The site on this Sinorhizobium ATPase asks a binder to satisfy several kinds of chemistry at once. Its helices and loops place aliphatic side chains and a tyrosine among glutamines, glutamates and arginines, so a binder has to cover nonpolar surface without stranding polar groups or crowding like charges.

Target sequence: MKERFTYSTYIRCSPDLLWQALTAREVTRQYWAGTWQECDWSRGSPWRLVAPDGRTADSGEVLEADRPNKLVISWRDELHEELRQEGHSKVSYVLEEIGTSVKLTVIQESEVENSVAIAAMSKGWPHLFASVKSLLETGYPLEETRAWPVDL

The binder is a 124-residue nanobody, starting from: EVQLVESGGGVVQPGRSLRLSCAASGFSFSLLSMHWVRQAPGKGLEWIGYIRLVGPTNYNPSLKSLVTISRDDSTNTLYLQMNSLRAEDTAIYYCAKSWLPPDDKNPIGSIDYWGKGTLVTVSS

Computed backbone of the complex, before any changes:
């Protein structure tokens, strides 16, 4: 792996509740720019992130699904041709129960040196996870992660 | 498949209390907004309130003193407790869900699935 991004945060919830927040179609729509995920969450299943207008924003495959501890998918941007040409990266979610909280870690890895896709998500992952944390701890996601970007 | 099944309706005398239940399945019950809405004969829809996993339950201000919404996440069941019932509380009571957090100005507009309803008749 030539490029890697890692980010961790702590959320006051159960591991299984966090798993639902990360995977359940109607829940992810609340905080992930109105997108939803099409996936059976079984090893080998195709995975897609679908934009509100129905286009495929991102796609991949489930590489590992150990509910509620670890989820690994391949991930390719499908809307930005230059990012699509980088091919699939690997995204891992790791959930560790620590007292009454879960430590949530995302790890994104690529064989592409100086990956533009990973650089973009280095800004996106912290914002998305802050919104998930807000949803689970206060009942509401952050306003800024709820809507699809204008002109995209 | 999403299902919402209300129960507990029936005929009740004025001044009495009644508890309605809504059995939910086919979605992530704990992480979505759950609502009660009612419709009196010949009237429009009246939103009663909604509940989320975290935070205070939100009620229609005109009904706030008369109702309590609660949930049991272990059984995926939503409840409506109604006290001091009056003849004007006669209505079909609907359980509903929304995936968006409701807009305080138009909570009904966020609803994406409705149960079939249960009839409550308050009659002396």
């Amino acid at each position: 792996m030539k490029e890697r991004f890692t980010y961790s945060t702590y959320i006051r919830c159960s591991p299984d509740l966090l798993w639902q927040a990360l995977t359940a179609r109607e829940v992810t729509r609340q905080y992930w720019a109105g997108t939803w995920q099409e996936c059976d969450w079984s090893r080998g299943s195709p995975w897609r992130l679908v934009a509100p207008d129905g286009r495929t924003a991102d796609s991949g495959e489930v590489l590992e699904a150990d509910r509620p501890n670890k989820l690994v998918i391949s991930w390719r941007d499908e809307l930005h041709e230059e990012l699509r040409q980088e091919g699939h990266s690997k995204v891992s979610y790791v959930l560790e129960e620590i007292g009454t909280s879960v430590k949530l870690t995302v790890i994104q890895e690529s064989e592409v040196e100086n990956s533009v896709a990973i650089a973009a998500m280095s800004k996106g992952w912290p914002h998305l996870f802050a919104s998930v944390k807000s949803l689970l701890e206060t009942g509401y996601p952050l306003e800024e992660t709820r809507a699809w970007p204008v002109d995209l | 498949e999403v299902q919402l099944v209300e129960s507990g309706g029936g005929v009740v005398q004025p001044g009495r209390s009644l508890r309605l239940s809504c059995a939910a399945s086919g979605f992530s019950f704990s992480l979505l907004s759950m609502h009660w809405v009612r419709q009196a004969p010949g009237k429009g829809l009246e939103w009663i309130g909604y509940i989320r996993l975290v935070g205070p339950t939100n009620y229609n201000p005109s009904l706030k003193s008369l109702v309590t919404i609660s949930r049991d996440d272990s059984t995926n069941t939503l409840y409506l407790q109604m006290n001091s019932l009056r003849a004007e509380d006669t209505a079909i009571y609907y359980c509903a869900k929304s995936w968006l957090p409701p807009d305080d100005k138009n909570p009904i507009g966020s609803i994406d699935y409705w149960g079939k309803g249960t009839l409550v008749t308050v009659s002396s």

Residues are numbered sequentially along each chain, not by an antibody scheme. All the structures are computer models, and every effect on binding is predicted from them rather than measured. Each mutant is made from, and compared with, the best design so far, which we call the baseline.

## Mutant 1: F27H

Phe27, in the nanobody's CDR1, only grazes the target's Glu26, and F27H gives it a smaller, more polar ring. Relative to the baseline, the mutation is predicted to disfavor complex formation. The mutant has no reliably modelled pose, and so slight a contact hardly explains the loss. Phe27 may instead support the shape of its own loop, and it stays.

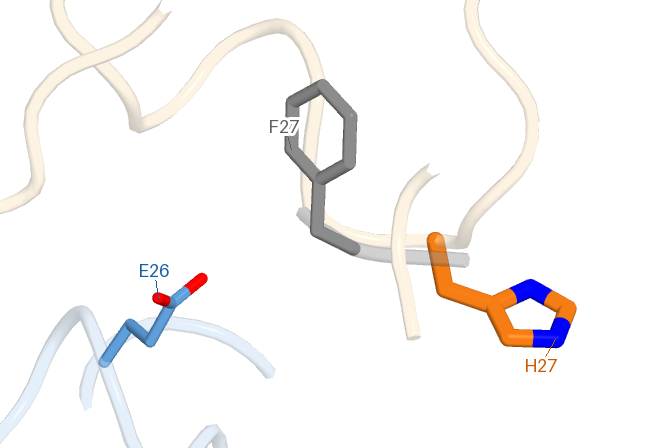
F27H laid onto the baseline pose near target Glu26, with the old side chain gray, the new one orange and target residues blue. Dashes in these pictures mark polar contacts in a single prediction; only those that persist from model to model count as bonds in the text.

## Mutant 2: L31H

Leu31 of CDR1 rests against the target's Leu17, Gln20, Ala21, Val27 and Leu136, while its backbone hydrogen-bonds to Gln30. With histidine in its place, predicted affinity is greatly diminished versus the baseline. No trustworthy placement emerges, but a polar, flat imidazole is probably a poor match for this largely aliphatic patch. Leucine is kept.

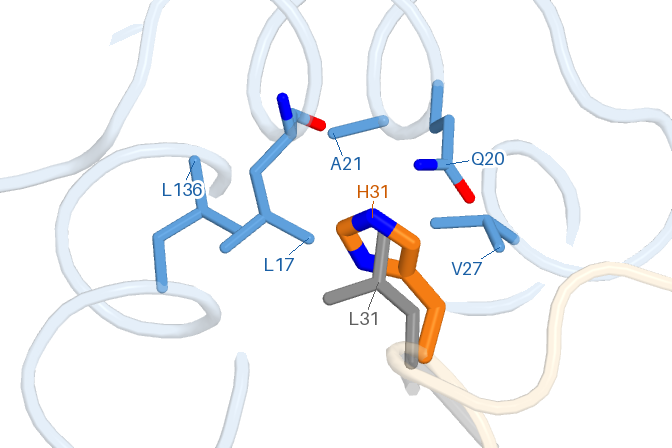
L31H laid onto the baseline pose among target Leu17, Gln20, Ala21, Val27 and Leu136.

## Mutant 3: L53A

L53A trims a CDR2 leucine that makes only glancing contact with the target's Leu17. For the binder carrying it, the computed association is strongly disfavored, so Leu53 remains. The mutant's pose is uncertain, and the old contact does not account for so large an effect. Perhaps the leucine's bulk helps organize CDR2.

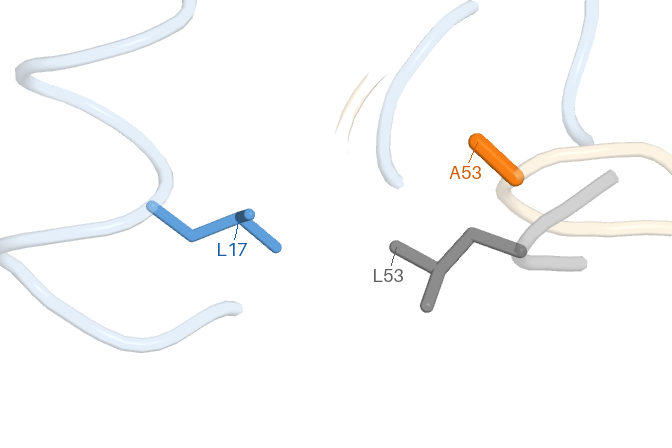
L53A laid onto the baseline pose beside target Leu17.

## Mutant 4: W99E

In CDR3, Trp99 lies against the target's oppositely charged Glu26 and Arg29, and W99E exchanges its indole for an acid. All told, the mutant is predicted to bind about as well as the baseline, which is unchanged.

Glu99 still touches Glu26, forms a salt bridge with Arg29 and makes a backbone hydrogen bond to Gln30. Among other shifts, the binder's Lys97 loses its salt bridge to Glu26, while its Asp112 no longer sits near that like charge. The gains and losses plausibly cancel.

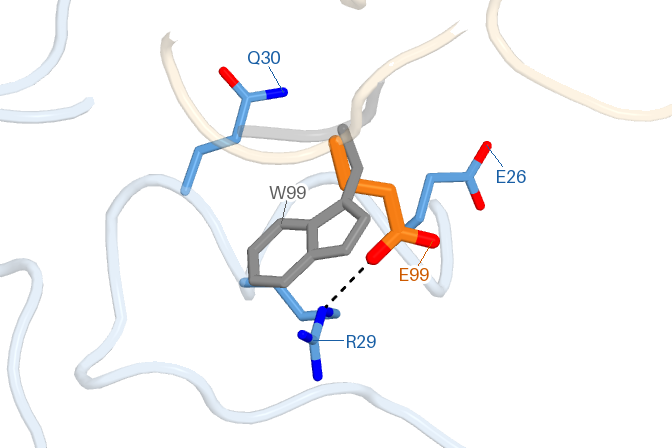
W99E with target Glu26, Arg29 and Gln30.

## Mutant 5: L31F

L31F puts a larger hydrophobic side chain where the binder's Leu31 meets target Leu17, Gln20, Ala21, Val27 and Leu136. By prediction, it likely disfavors complex formation, and it is not kept. The model settles on no dependable pose. Taken with the histidine result, this suggests that the patch selects for shape as well as hydrophobicity.

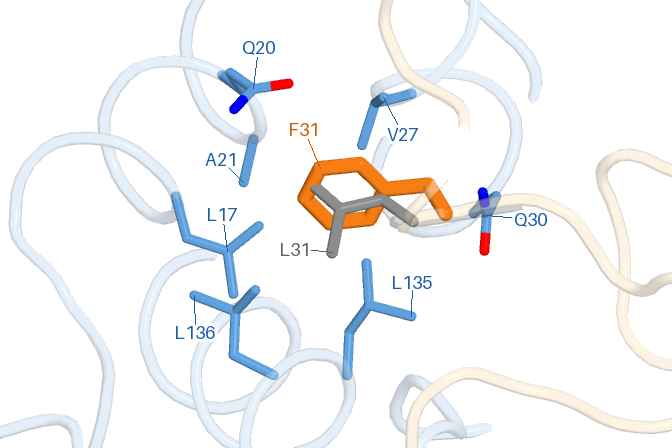
L31F with target Leu17, Gln20, Ala21, Val27 and Leu136.

## Mutant 6: W99S

W99S replaces the CDR3 indole lying against target Glu26 and Arg29 with a short, hydroxyl-bearing side chain. Relative to the baseline, it is predicted to favor complex formation, and it is carried forward.

Ser99 keeps contact with both charged residues and hydrogen-bonds to Glu26. Elsewhere, the binder's Arg52 trades a hydrogen bond to Gln30 for one to Tyr140, its Leu53 settles against Leu17, and its Leu31 leaves Leu136. A small, neutral polar group probably suits the charged pair better than a bulky ring.

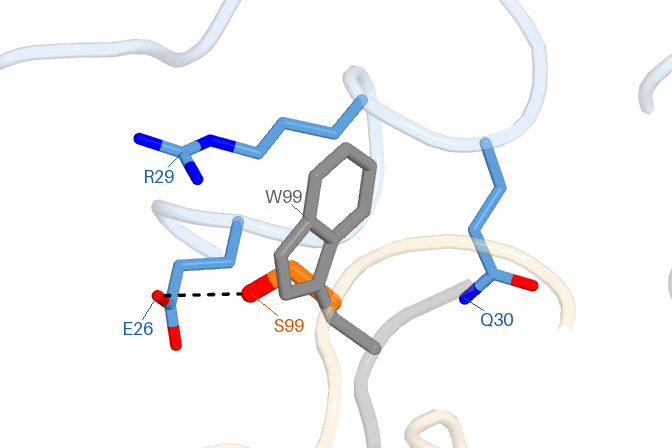
W99S with target Glu26, Arg29 and Gln30.

## Mutant 7: R52S

Arg52 of CDR2 both leans on and hydrogen-bonds to the target's Tyr140. When it is shortened to serine, predicted affinity is diminished, and the baseline stands.

Ser52 just brushes Gly139. The binder's Tyr50 picks up a hydrogen bond to Tyr140 and its Leu53 moves from Leu17 to Gly139, but its Ser28 loses a hydrogen bond to Gln20. Serine apparently lacks the reach to do the arginine's job.

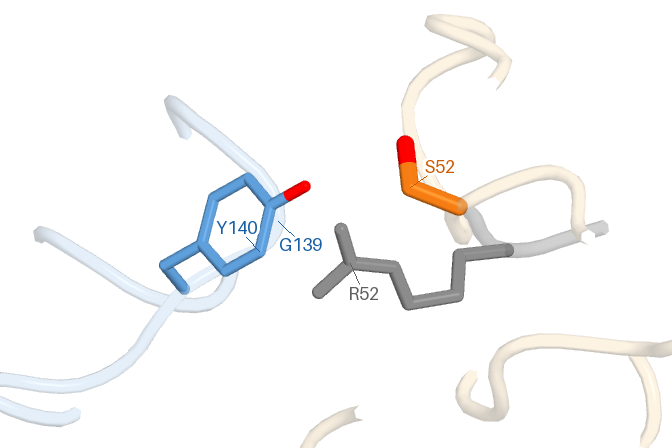
R52S with target Gly139 and Tyr140.

## Mutant 8: L100E

Leu100 of CDR3 sits against the target's Arg29, and L100E places an opposite charge there. For this binder, the computed association is on par with the baseline, so leucine stays. Glu100 makes only marginal contact with Arg29 and forms no salt bridge. Any loose attraction may simply offset the packing given up.

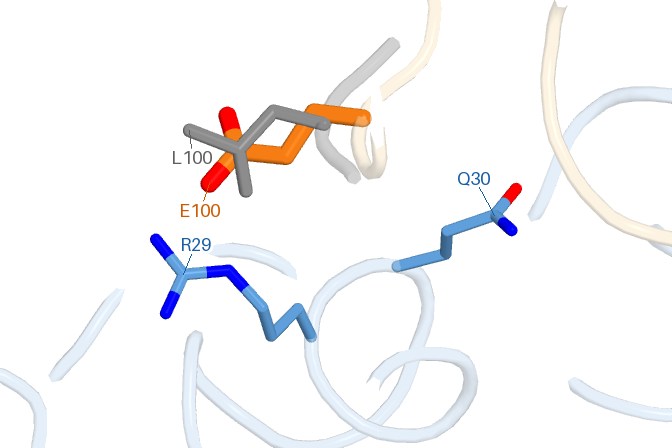
L100E with target Arg29 and Gln30.

## Mutant 9: R52W

R52W substitutes an indole for the CDR2 arginine that contacts and hydrogen-bonds to target Tyr140. Overall, the mutant is predicted to bind much more weakly, and it is set aside. There is no convincing pose to inspect. Since both serine and tryptophan fall short, the position probably depends on arginine's combination of length, flexibility and hydrogen-bond donors.

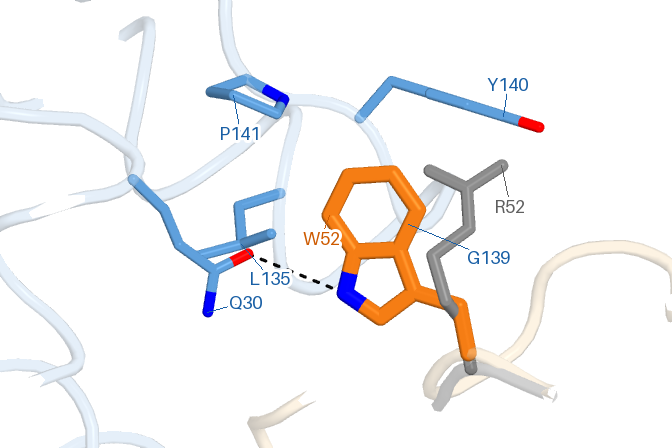
R52W with target Gln30, Leu135, Gly139, Tyr140 and Pro141.

## Mutant 10: V54R

Val54 of CDR2 touches the target's Thr138 at the end of a helix, and V54R makes the side chain long and basic. The mutation is expected to favor complex formation strongly, and it joins W99S in the baseline.

Arg54 lies along Leu136, Thr138 and Gly139 and hydrogen-bonds to the Leu136 backbone. Next door, the binder's Leu53 shifts from Leu17 to Leu135 and Gly139. The C-terminal end of a helix exposes backbone carbonyls, which may be why a long, positively charged donor does so well here.

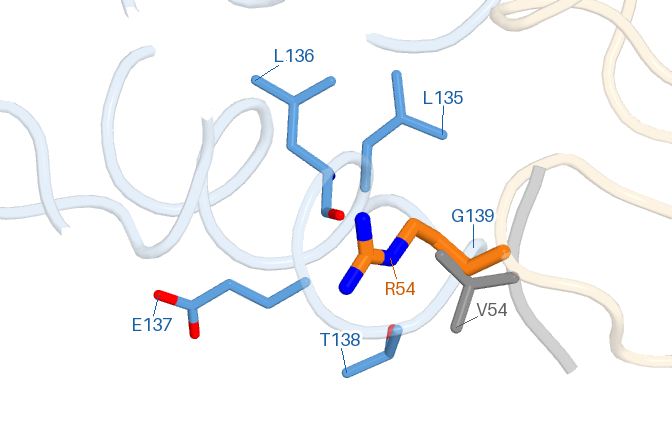
V54R with target Leu135 through Gly139.

## Mutant 11: S28F

In this baseline, Ser28 of CDR1 only skims the target's Gln20, Ala24 and Val27. S28F introduces a large aromatic ring. Relative to the baseline, it is predicted to disfavor complex formation severely, and serine is retained.

Phe28 does pack against Gln20 and Ala24, so the contacts do not explain the drop. One possibility is that the ring strains the loop or shields polar groups from water.

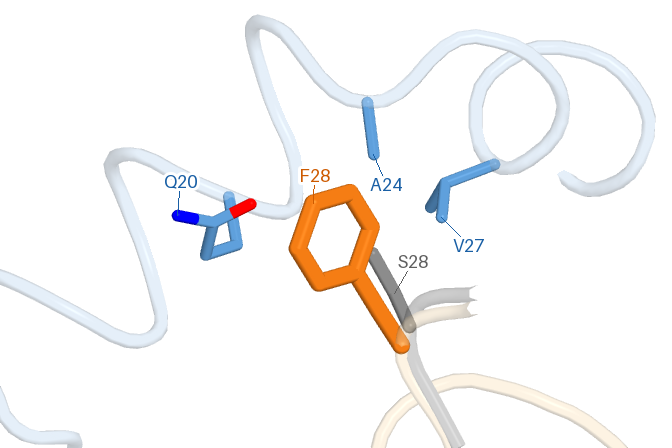
S28F with target Gln20, Ala24 and Val27.

## Mutant 12: R54F

The binder's Arg54 runs along target Leu136, Thr138 and Gly139 and donates a hydrogen bond to the Leu136 backbone. With phenylalanine there, predicted affinity falls far below that of the baseline, which keeps its arginine.

Phe54 contacts Leu17, Leu136 and Gly139, but the hydrogen bond is gone, and the binder's Leu53 loses contact with Leu136. Nonpolar bulk alone seems insufficient at this helix end.

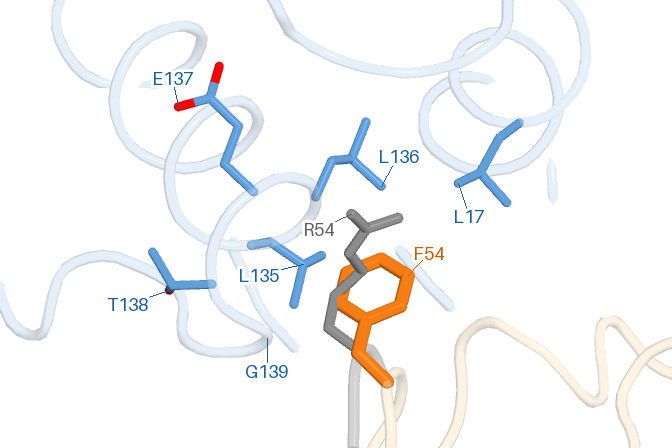
R54F with target Leu17 and Leu135 through Gly139.

## Mutant 13: R54S

R54S puts a short polar residue in place of the same arginine, with its hydrogen bond to target Leu136 and its packing along the helix end. For this binder, the modelled association is strongly disfavored, and Arg54 again stays.

Ser54 preserves the bond to the Leu136 backbone but loses the packing. Valine and phenylalanine offer packing without the bond, so arginine probably wins by supplying both, perhaps helped by its charge.

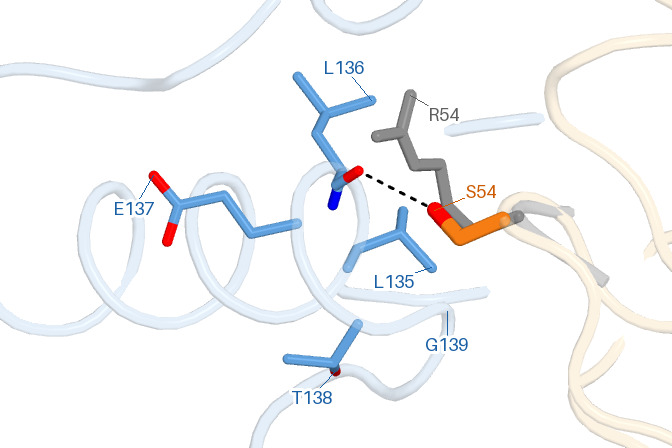
R54S with target Leu135 through Gly139.

## Mutant 14: S99D

Ser99 of CDR3 touches target Glu26 and Arg29, and in the current baseline its hydrogen bond goes to Arg29. S99D makes it acidic. On balance, the mutant is predicted to bind more weakly and is not kept.

Asp99 touches both residues and forms a salt bridge with Arg29, but the binder's Lys97 loses its bridge to Glu26, just as with W99E. An acid here seems to trade one ion pair for another while sitting beside a like charge, and neither acid matches serine.

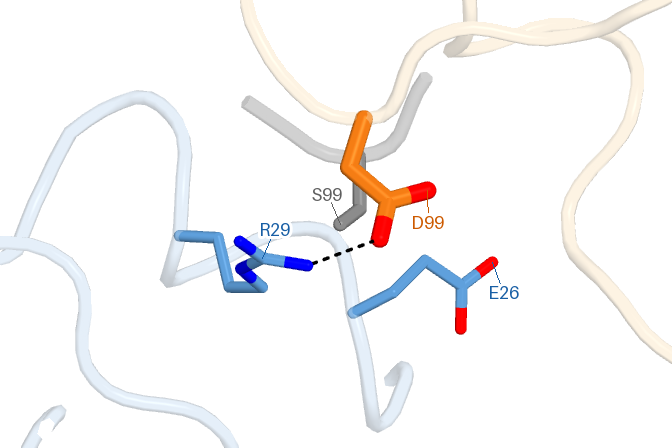
S99D with target Glu26 and Arg29.

## Mutant 15: L31F

L31F now appears on the background of W99S and V54R, where the binder's Leu31 contacts target Leu17, Gln20, Ala21 and Val27, with a backbone hydrogen bond to Gln30. The mutation is expected to disfavor complex formation strongly, so leucine remains.

Phe31 keeps all of those contacts and adds Leu136. Around it, the binder's Leu32 comes off Glu26, and the hydrogen bonds of its Arg52, Arg54 and Ser99 change. The contacts offer no clear explanation, though the larger ring may disturb how the nanobody sits.

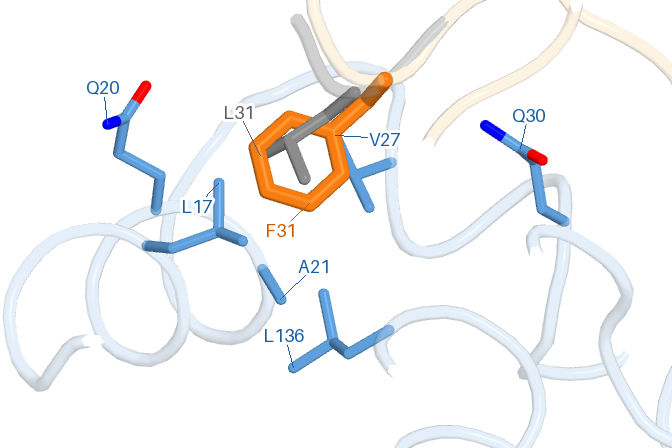
L31F with target Leu17, Gln20, Ala21, Val27, Gln30 and Leu136.

## Mutant 16: P101V

Pro101 of CDR3 rests on the target's Gln30 and Arg146, and P101V replaces its ring with a branched side chain. Relative to the baseline, the mutation is predicted to favor complex formation greatly, and it is carried forward.

Val101 keeps both contacts, adds Tyr140 and Pro141, and makes a backbone hydrogen bond to Arg146. The binder's Arg52 also regains its bond to Gln30. Removing proline's constraint probably lets the backbone adjust while valine covers the target's tyrosine and proline rings.

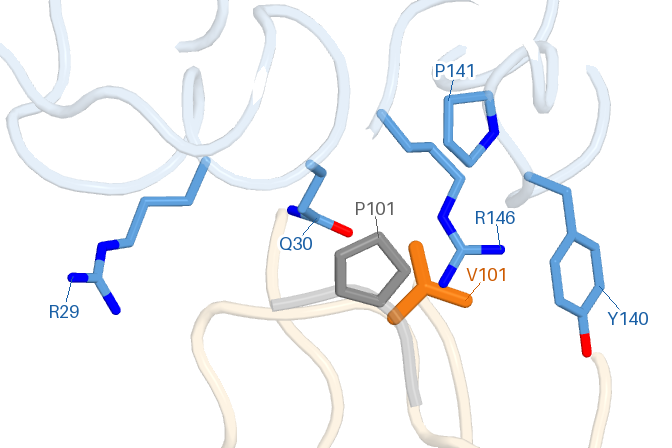
P101V with target Gln30, Tyr140, Pro141 and Arg146.

## Mutant 17: D112K

Asp112 of CDR3 lies close to the target's similarly charged Glu26, and D112K reverses its charge. For the binder carrying it, the computed association is disfavored, so aspartate stays.

Lys112 ends up near the target's Arg29, and the binder's Leu32 loses contact with Val27. With both charges present on the target, the reversal apparently just exchanges one repulsion for another.

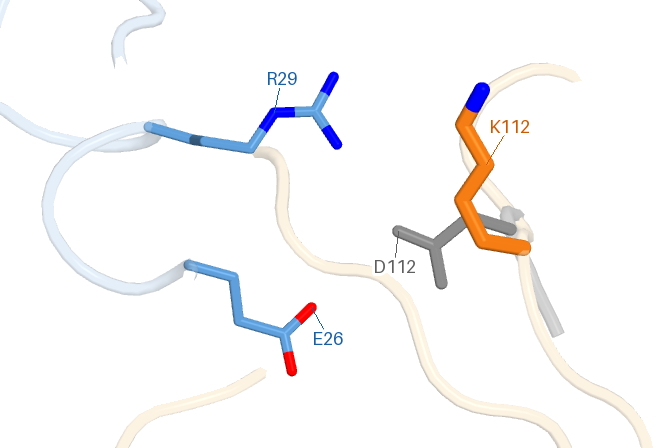
D112K with target Glu26 and Arg29.

## What the target wants

The best design of the series carries W99S, V54R and P101V. It has a confidently modelled interface and is predicted to bind far better than the start.

Its sequence: EVQLVESGGGVVQPGRSLRLSCAASGFSFSLLSMHWVRQAPGKGLEWIGYIRLRGPTNYNPSLKSLVTISRDDSTNTLYLQMNSLRAEDTAIYYCAKSSLVPDDKNPIGSIDYWGKGTLVTVSS

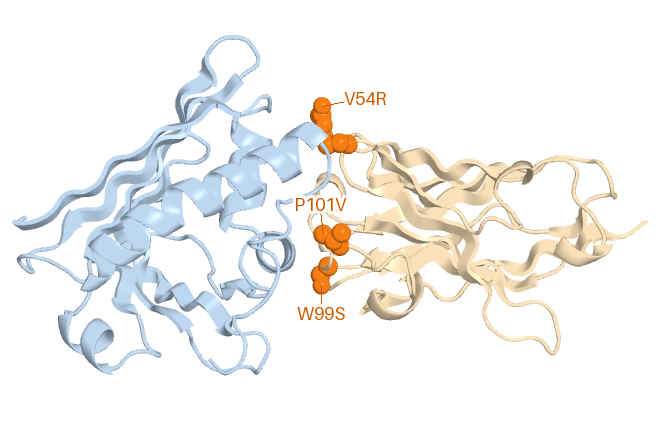
The whole final complex, with the target pale blue, the binder pale orange and the side chains that differ from the start as orange spheres.

In CDR1, the predictions favor leucine at position 31, fitted against target Leu17, Ala21 and Val27, over either ring tried. They also prefer the small Ser28 to phenylalanine, and Phe27 to histidine despite its slight contact.

In CDR2, they favor long hydrogen-bond donors on either side of Leu53. Arg52 reaches the target's Gln30, Gly139 and Tyr140, while Arg54 combines packing with a hydrogen bond to the Leu136 backbone. Shortening any of these three residues, or making either arginine aromatic, lowers predicted affinity.

In CDR3, they favor a small, neutral polar residue at 99, facing target Glu26 and Arg29 and leaving the binder's Lys97 paired with Glu26. At 101 they favor valine, against target Tyr140, Pro141 and Arg146. The charges introduced at 99, 100 and 112 bring no predicted gain, so the models argue against addressing one member of the target's charged pair without allowing for the other.